Designing a Minibinder for the Helix-and-Strand Surface of an HMA2 Domain

The binder covered a broad surface of an HMA2 domain-containing protein from Thioalkalivibrio, where largely hydrophobic side chains from strands and helices lay among scattered charges. All structures and changes in binding described here were computed, not measured.

Target sequence: MIEVEGVRIRWVLPGRVKLYIDDLVGEQELAERLESDVAGIDGVKDFRVDAQTGVATLRYDRKRITTPASTKALLAVLKRHFPERDFSSIEHWVAERNRPSKG

Starting binder, 80 residues: MSEAERIARNKRVIAALEKGEDVDNEEELQDAGAYYQQQNKAKFAELDRLAKYFASTIASSSLQRFLIILILIIWINDHN

The binder's first two helices met the target around Trp11, Leu13 and Arg16. Its third reached from the target's Ile2 to Trp93, and its fourth ran between the target's strands and helices. Every swap was made in the binder, starting from the best design so far.

The opening round made Gln37→Arg/Ala55→Val, in helices 2 and 3, where the old residues grazed the target's Met1 and Val4, respectively. Predicted binding stayed about level, and the pair was set aside. Both new side chains packed against those same neighbors, but a salt bridge and a hydrogen bond disappeared elsewhere, perhaps offsetting any benefit.

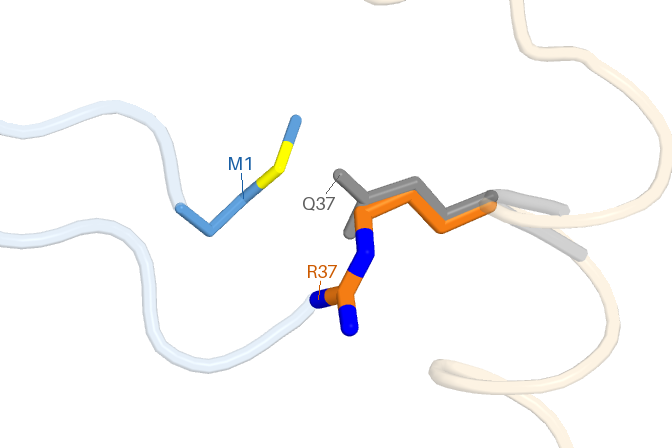
Gln37→Arg beside the target's Met1, with the old side chain gray, the new one orange and target residues blue. Throughout, dashed lines are the polar contacts of just the one model drawn; the text counts only contacts that most of the models share.

Round 2 tried Asp78→Asn in helix 4, where the aspartate hydrogen-bonded to the target's Tyr60 and formed a salt bridge with its Arg62. The computed verdict was neutral, so aspartate stayed. Asparagine hydrogen-bonded to both partners and touched the target's Thr66, suggesting that an uncharged polar group could serve here.

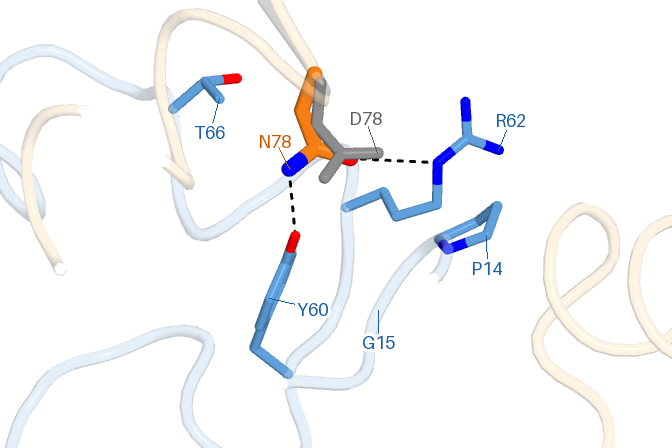
Asp78→Asn near the target's Tyr60, Arg62 and Thr66.

In round 3, Ile76→Val shortened a helix 4 residue that only brushed the target's Trp93. Predicted affinity was essentially unaltered, and the swap was not kept. Valine made similarly faint contact, so the missing methyl group probably contributed little.

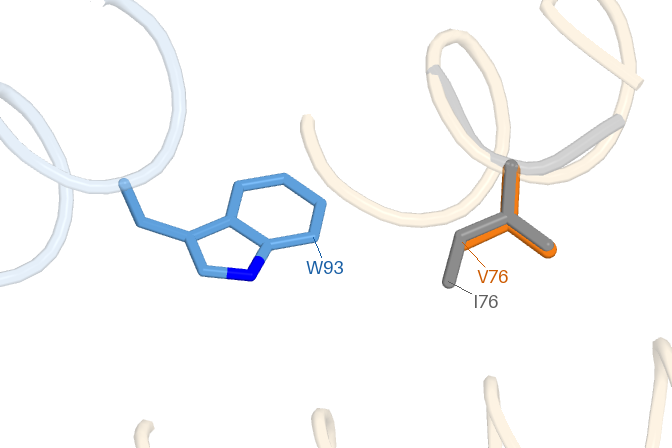
Ile76→Val beside the target's Trp93.

Round 4 made Glu21→Thr in a loop, at a residue with only glancing contact to the target's Arg16. The swap seemed neither to favor nor to disfavor the modelled complex, and glutamate remained. Threonine was equally remote, consistent with a position on the fringe of the interface.

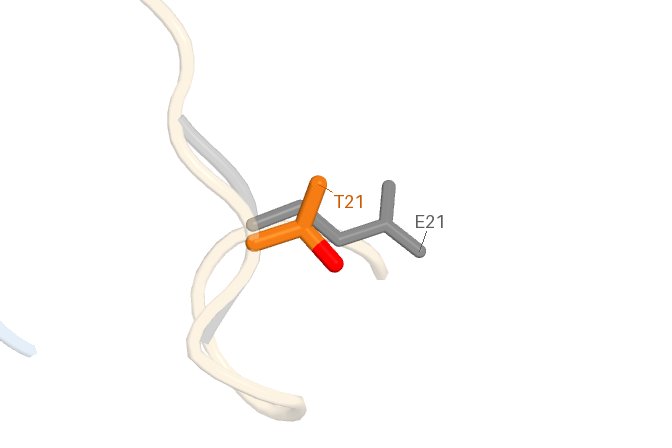
Glu21→Thr, with no target residue close enough to be drawn.

Round 5 tested Ile58→Asn in helix 3. The isoleucine packed against the target's Phe87 and Ile90, and its backbone hydrogen-bonded to the target's Arg85. Predicted binding was flat, and isoleucine was retained. Asparagine made no lasting contact, but the binder's Gln64 picked up the target's Phe87 and its Ile68 reached the target's Leu78, which may have compensated.

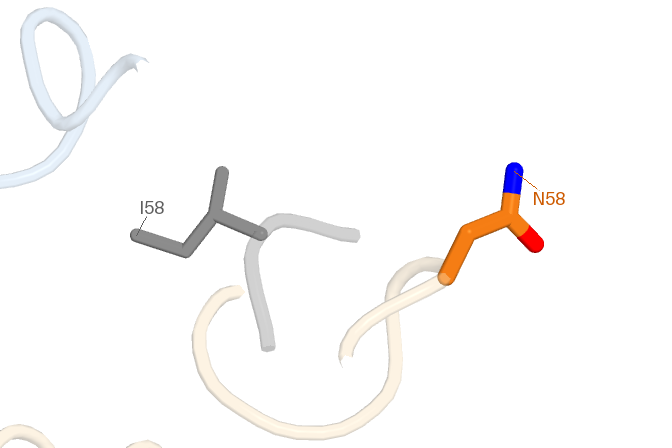
Ile58→Asn, with the old binder laid onto the new pose and no target residue close enough to be drawn.

Round 6 introduced Asn77→Phe in helix 4, where the asparagine lay against the target's Val12 and hydrogen-bonded to the backbone of its Leu13. The prediction was a gain, and this became the best design so far. Phenylalanine gave up the hydrogen bond but kept the Val12 contact, while the binder's Phe44 and Leu47 gained packing on the target's Ile2 and Ile9. A nonpolar ring probably suited this hydrophobic patch better than an amide did.

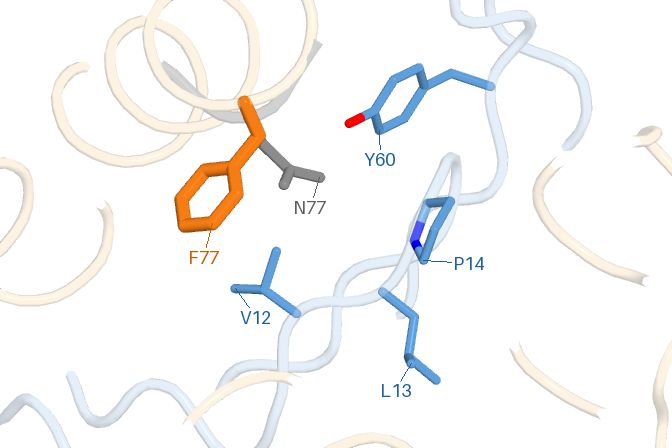
Asn77→Phe near the target's Val12, Leu13, Pro14 and Tyr60.

In round 7, Leu17→Tyr replaced a helix 1 residue nestled against the target's Leu13, Pro14 and Arg16. Predicted affinity fell sharply, and leucine stayed. Tyrosine hydrogen-bonded to Arg16 but lost Leu13, and the backbone of the binder's Val23 lost its own bond to Arg16. The larger, rigid ring apparently fitted poorly where leucine had sat.

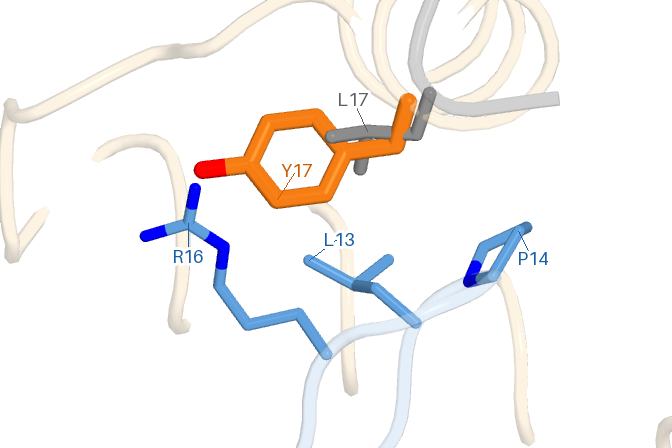
Leu17→Tyr against the target's Leu13, Pro14 and Arg16.

Round 8 combined Leu29→Asp/Asp48→Phe. The leucine, in helix 2, rested on the target's Trp11 and Leu13, and the aspartate, in helix 3, on its Ile2. Relative to the best design so far, the pair was predicted to disfavor the complex and was discarded. Asp29 kept its neighbors and added a salt bridge to the target's Arg16, while Phe48 added the target's Val4. Burying a charge against hydrophobic residues may have been costly, although neither swap was tested alone.

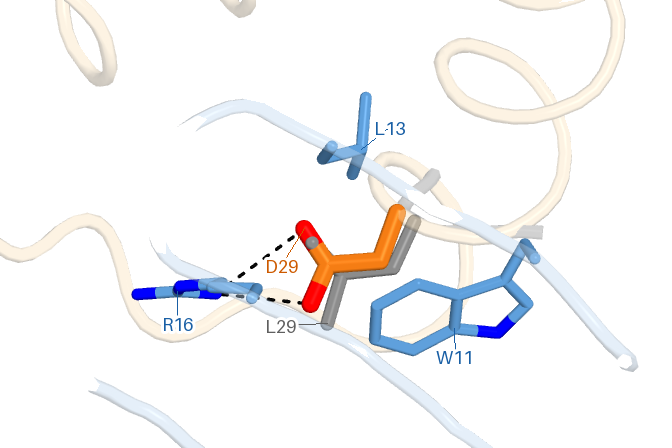
Leu29→Asp near the target's Trp11, Leu13 and Arg16.

Round 9 paired Asp22→Ala/Ile76→Val. The binder's loop aspartate formed salt bridges with the target's Arg16 and Arg59, while the isoleucine skimmed its Trp93. Computed binding held about steady, and neither swap was adopted. Alanine lost both bridges and valine had no persistent contact. The bridges seemed dispensable, possibly because water competes well for exposed charges.

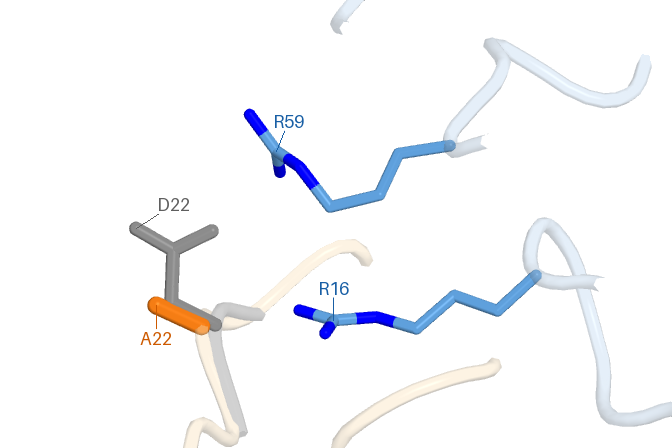
Asp22→Ala near the target's Arg16 and Arg59.

Round 10 made Leu29→Val/Ile71→Val. The leucine touched the target's Trp11 and Leu13, and the isoleucine, in helix 4, sat among its Leu74, Leu75 and Ile90. The modelled result was neutral, leaving the best design so far in place. Val29 retained only Trp11, whereas Val71 kept all its partners. Both sites appeared to tolerate a slightly smaller hydrophobic residue.

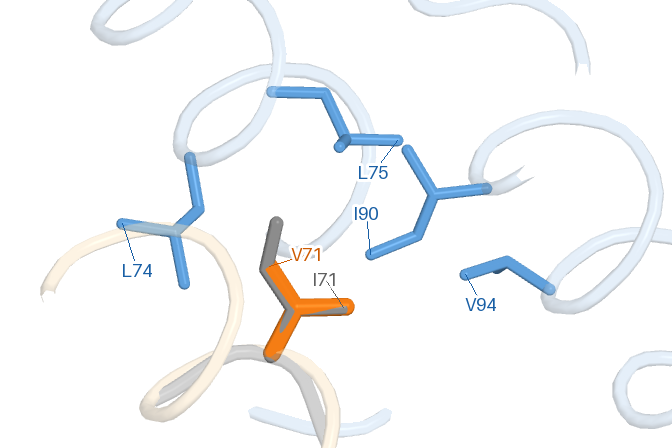
Ile71→Val among the target's Leu74, Leu75, Ile90 and Val94.

In round 11, Asp22→Glu lengthened the acid that paired with the target's Arg16 and Arg59. Expected affinity was about the same, so aspartate remained. Glutamate preserved both salt bridges, presumably because the flexible arginines could accommodate its extra reach.

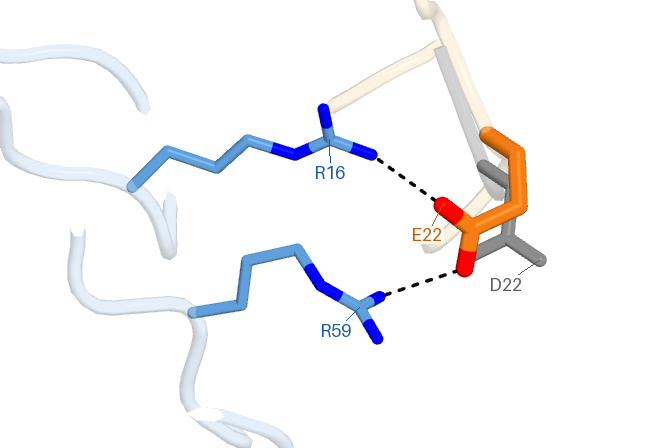
Asp22→Glu near the target's Arg16 and Arg59.

Round 12 tried Ile69→Thr/Ile71→Leu in helix 4. Ile69 lay across the target's Val4, Val7 and Ile9, and Ile71 against its Leu74, Leu75 and Ile90. The pair seemed to leave predicted complex formation unaffected and was not carried forward. Threonine kept only Ile9, while leucine exchanged Leu75 for the target's Val94. The contacts did not explain why the thinner packing at position 69 was tolerated.

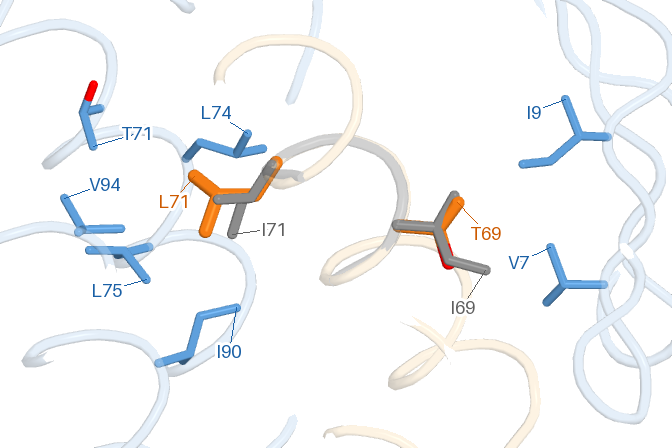
Ile71→Leu and Ile69→Thr near the target's Val7, Ile9, Leu74, Leu75, Ile90 and Val94.

Round 13 brought Phe54→His/Ser61→Asn. The phenylalanine, in helix 3, packed against the target's Ser89, Ile90 and Trp93, and the loop serine lightly touched its Asp23 and Phe82. Predicted binding went down, and both swaps were dropped. Histidine hydrogen-bonded to Ser89 but lost Trp93, while asparagine settled against Phe82. Losing aromatic packing was a plausible cause, though the effects could not be separated.

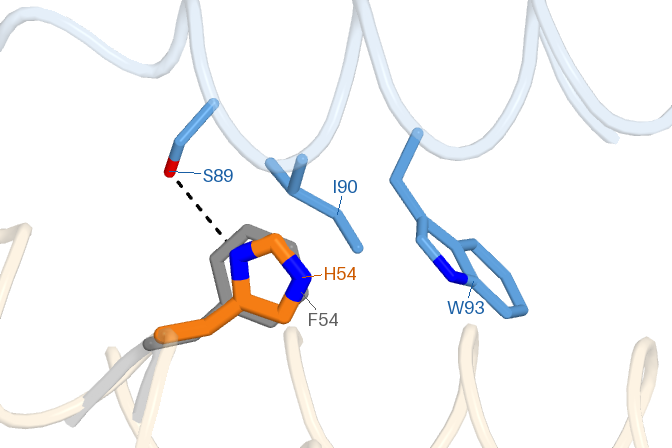
Phe54→His near the target's Ser89, Ile90 and Trp93.

Round 14 made Leu47→Ala/Phe54→Tyr in helix 3. The leucine covered the target's Ile2 and Ile9, and the phenylalanine its Ser89, Ile90 and Trp93. The computed verdict was a loss, so the pair was rejected. Alanine no longer reached Ile9, and tyrosine, like histidine, missed Trp93. That shared loss hinted at a preference for phenylalanine, but the shortened residue 47 could also have been responsible.

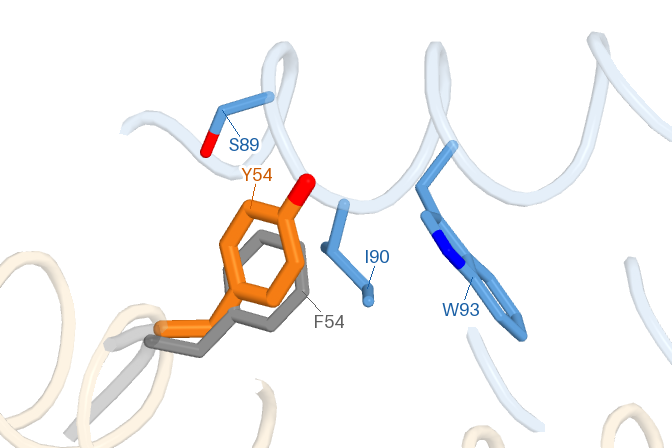
Phe54→Tyr near the target's Ser89, Ile90 and Trp93.

Round 15 tested Glu26→Phe/His79→Gln. The glutamate, in helix 2, formed a salt bridge with the target's Lys18, and the histidine, near the binder's end, touched the target's Arg97 and hydrogen-bonded to its backbone. Predicted affinity hardly moved, and neither swap was kept. Glutamine reproduced the histidine's contacts, while phenylalanine scarcely met Lys18, suggesting another dispensable salt bridge.

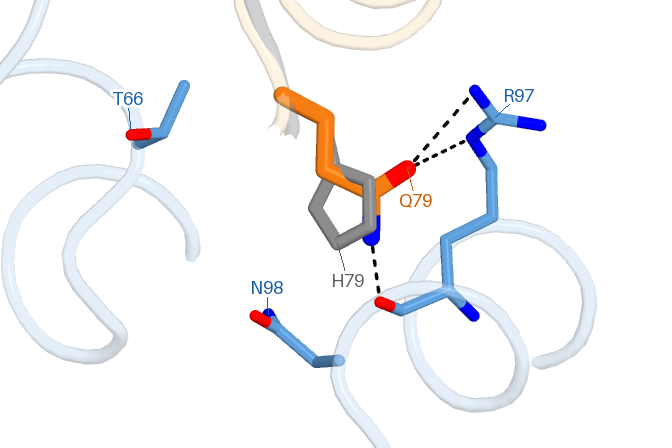
His79→Gln near the target's Thr66, Arg97 and Asn98.

Round 16 combined Asp22→Glu/Trp75→Gln. The aspartate bridged the target's Arg16 and Arg59, and the helix 4 tryptophan spread over its Thr66, Thr71, Trp93, Val94, Arg97 and Asn98. The pair was predicted to favor the complex and became the best design so far. Glu22 kept both bridges. Gln75 still packed against Trp93 and Val94, hydrogen-bonded to Asn98 and bonded through its backbone to Arg97, which also gained a salt bridge from the binder's Glu46. Since Asp22→Glu alone had been neutral, glutamine probably supplied the gain, its slimmer amide suiting this partly polar site.

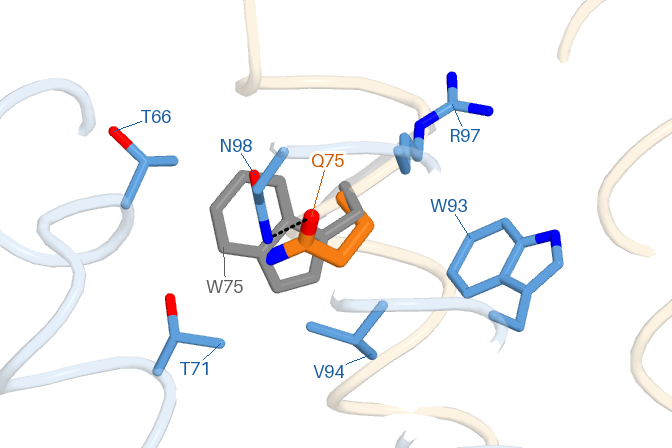
Trp75→Gln among the target's Thr66, Thr71, Trp93, Val94, Arg97 and Asn98.

In round 17, Leu67→Gln altered a helix 4 residue that rested on the target's Val77 and Leu78. Modelled binding was about unchanged, and leucine stayed. Glutamine retained only Leu78, but a new hydrogen bond between the binder's Ser60 and the target's Arg85 may have helped balance the loss.

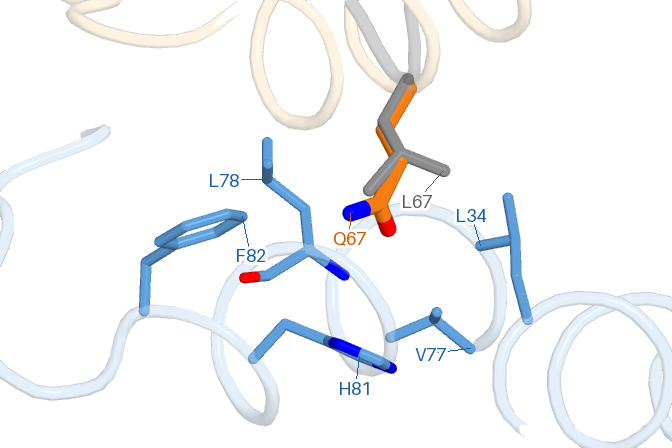
Leu67→Gln near the target's Leu34, Val77, Leu78, His81 and Phe82.

Round 18 tried Ile71→Phe at the residue held by the target's Leu74, Leu75 and Ile90. The prediction was a large loss, and isoleucine was retained. The ring additionally reached the target's Thr71, Leu78 and Val94, but the binder's Leu63, Ile68 and Gln75 each lost packing. As valine and leucine had been tolerated, the ring probably overfilled the pocket and disturbed the seating of the helix.

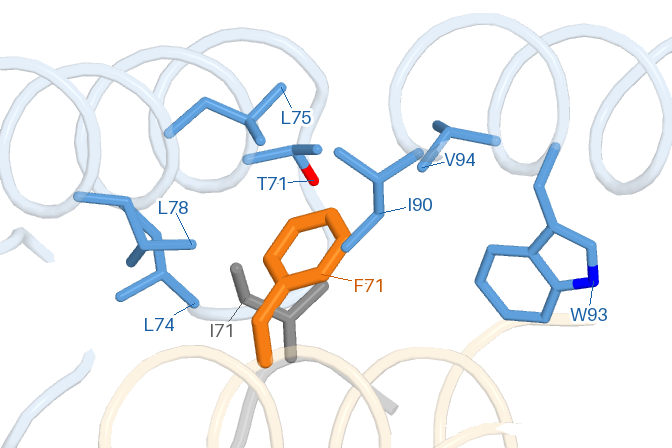
Ile71→Phe among the target's Thr71, Leu74, Leu75, Leu78, Ile90, Trp93 and Val94.

The best design overall came from round 16 and carried Asp22→Glu/Trp75→Gln/Asn77→Phe. It was predicted to bind far better than the starting design, with a confidently modelled interface.

Final binder: MSEAERIARNKRVIAALEKGEEVDNEEELQDAGAYYQQQNKAKFAELDRLAKYFASTIASSSLQRFLIILILIIQIFDHN

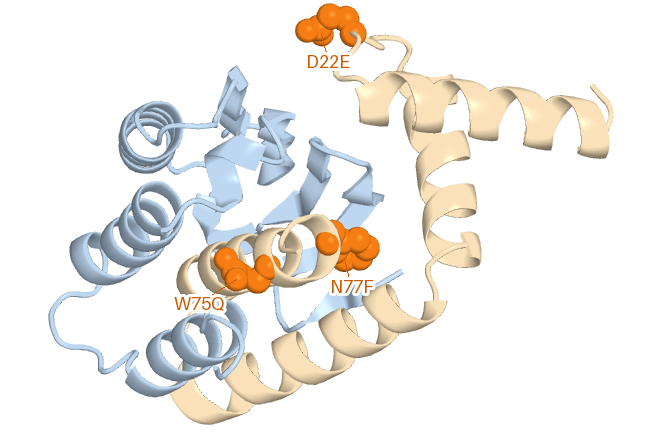
The final complex, with the target pale blue, the binder pale orange and side chains that differ from the start as orange spheres.

The predictions favored a largely hydrophobic helix 4, with a medium-sized aliphatic residue at binder position 71, phenylalanine at 77 against the target's Val12, and glutamine at 75 beside its Asn98. The binder's Leu63, Phe66 and Ile73 also packed into this surface but were never varied. Outside that helix, the predictions favored leucine at 17 and, less certainly because the swaps were paired, hydrophobic residues at 29 and 47 and phenylalanine at 54 against the target's Trp93. Salt bridges from binder positions 22, 26 and 78 appeared optional. The clearest things to avoid were tyrosine at 17 and phenylalanine at 71, where added bulk brought new interactions yet much weaker predicted binding.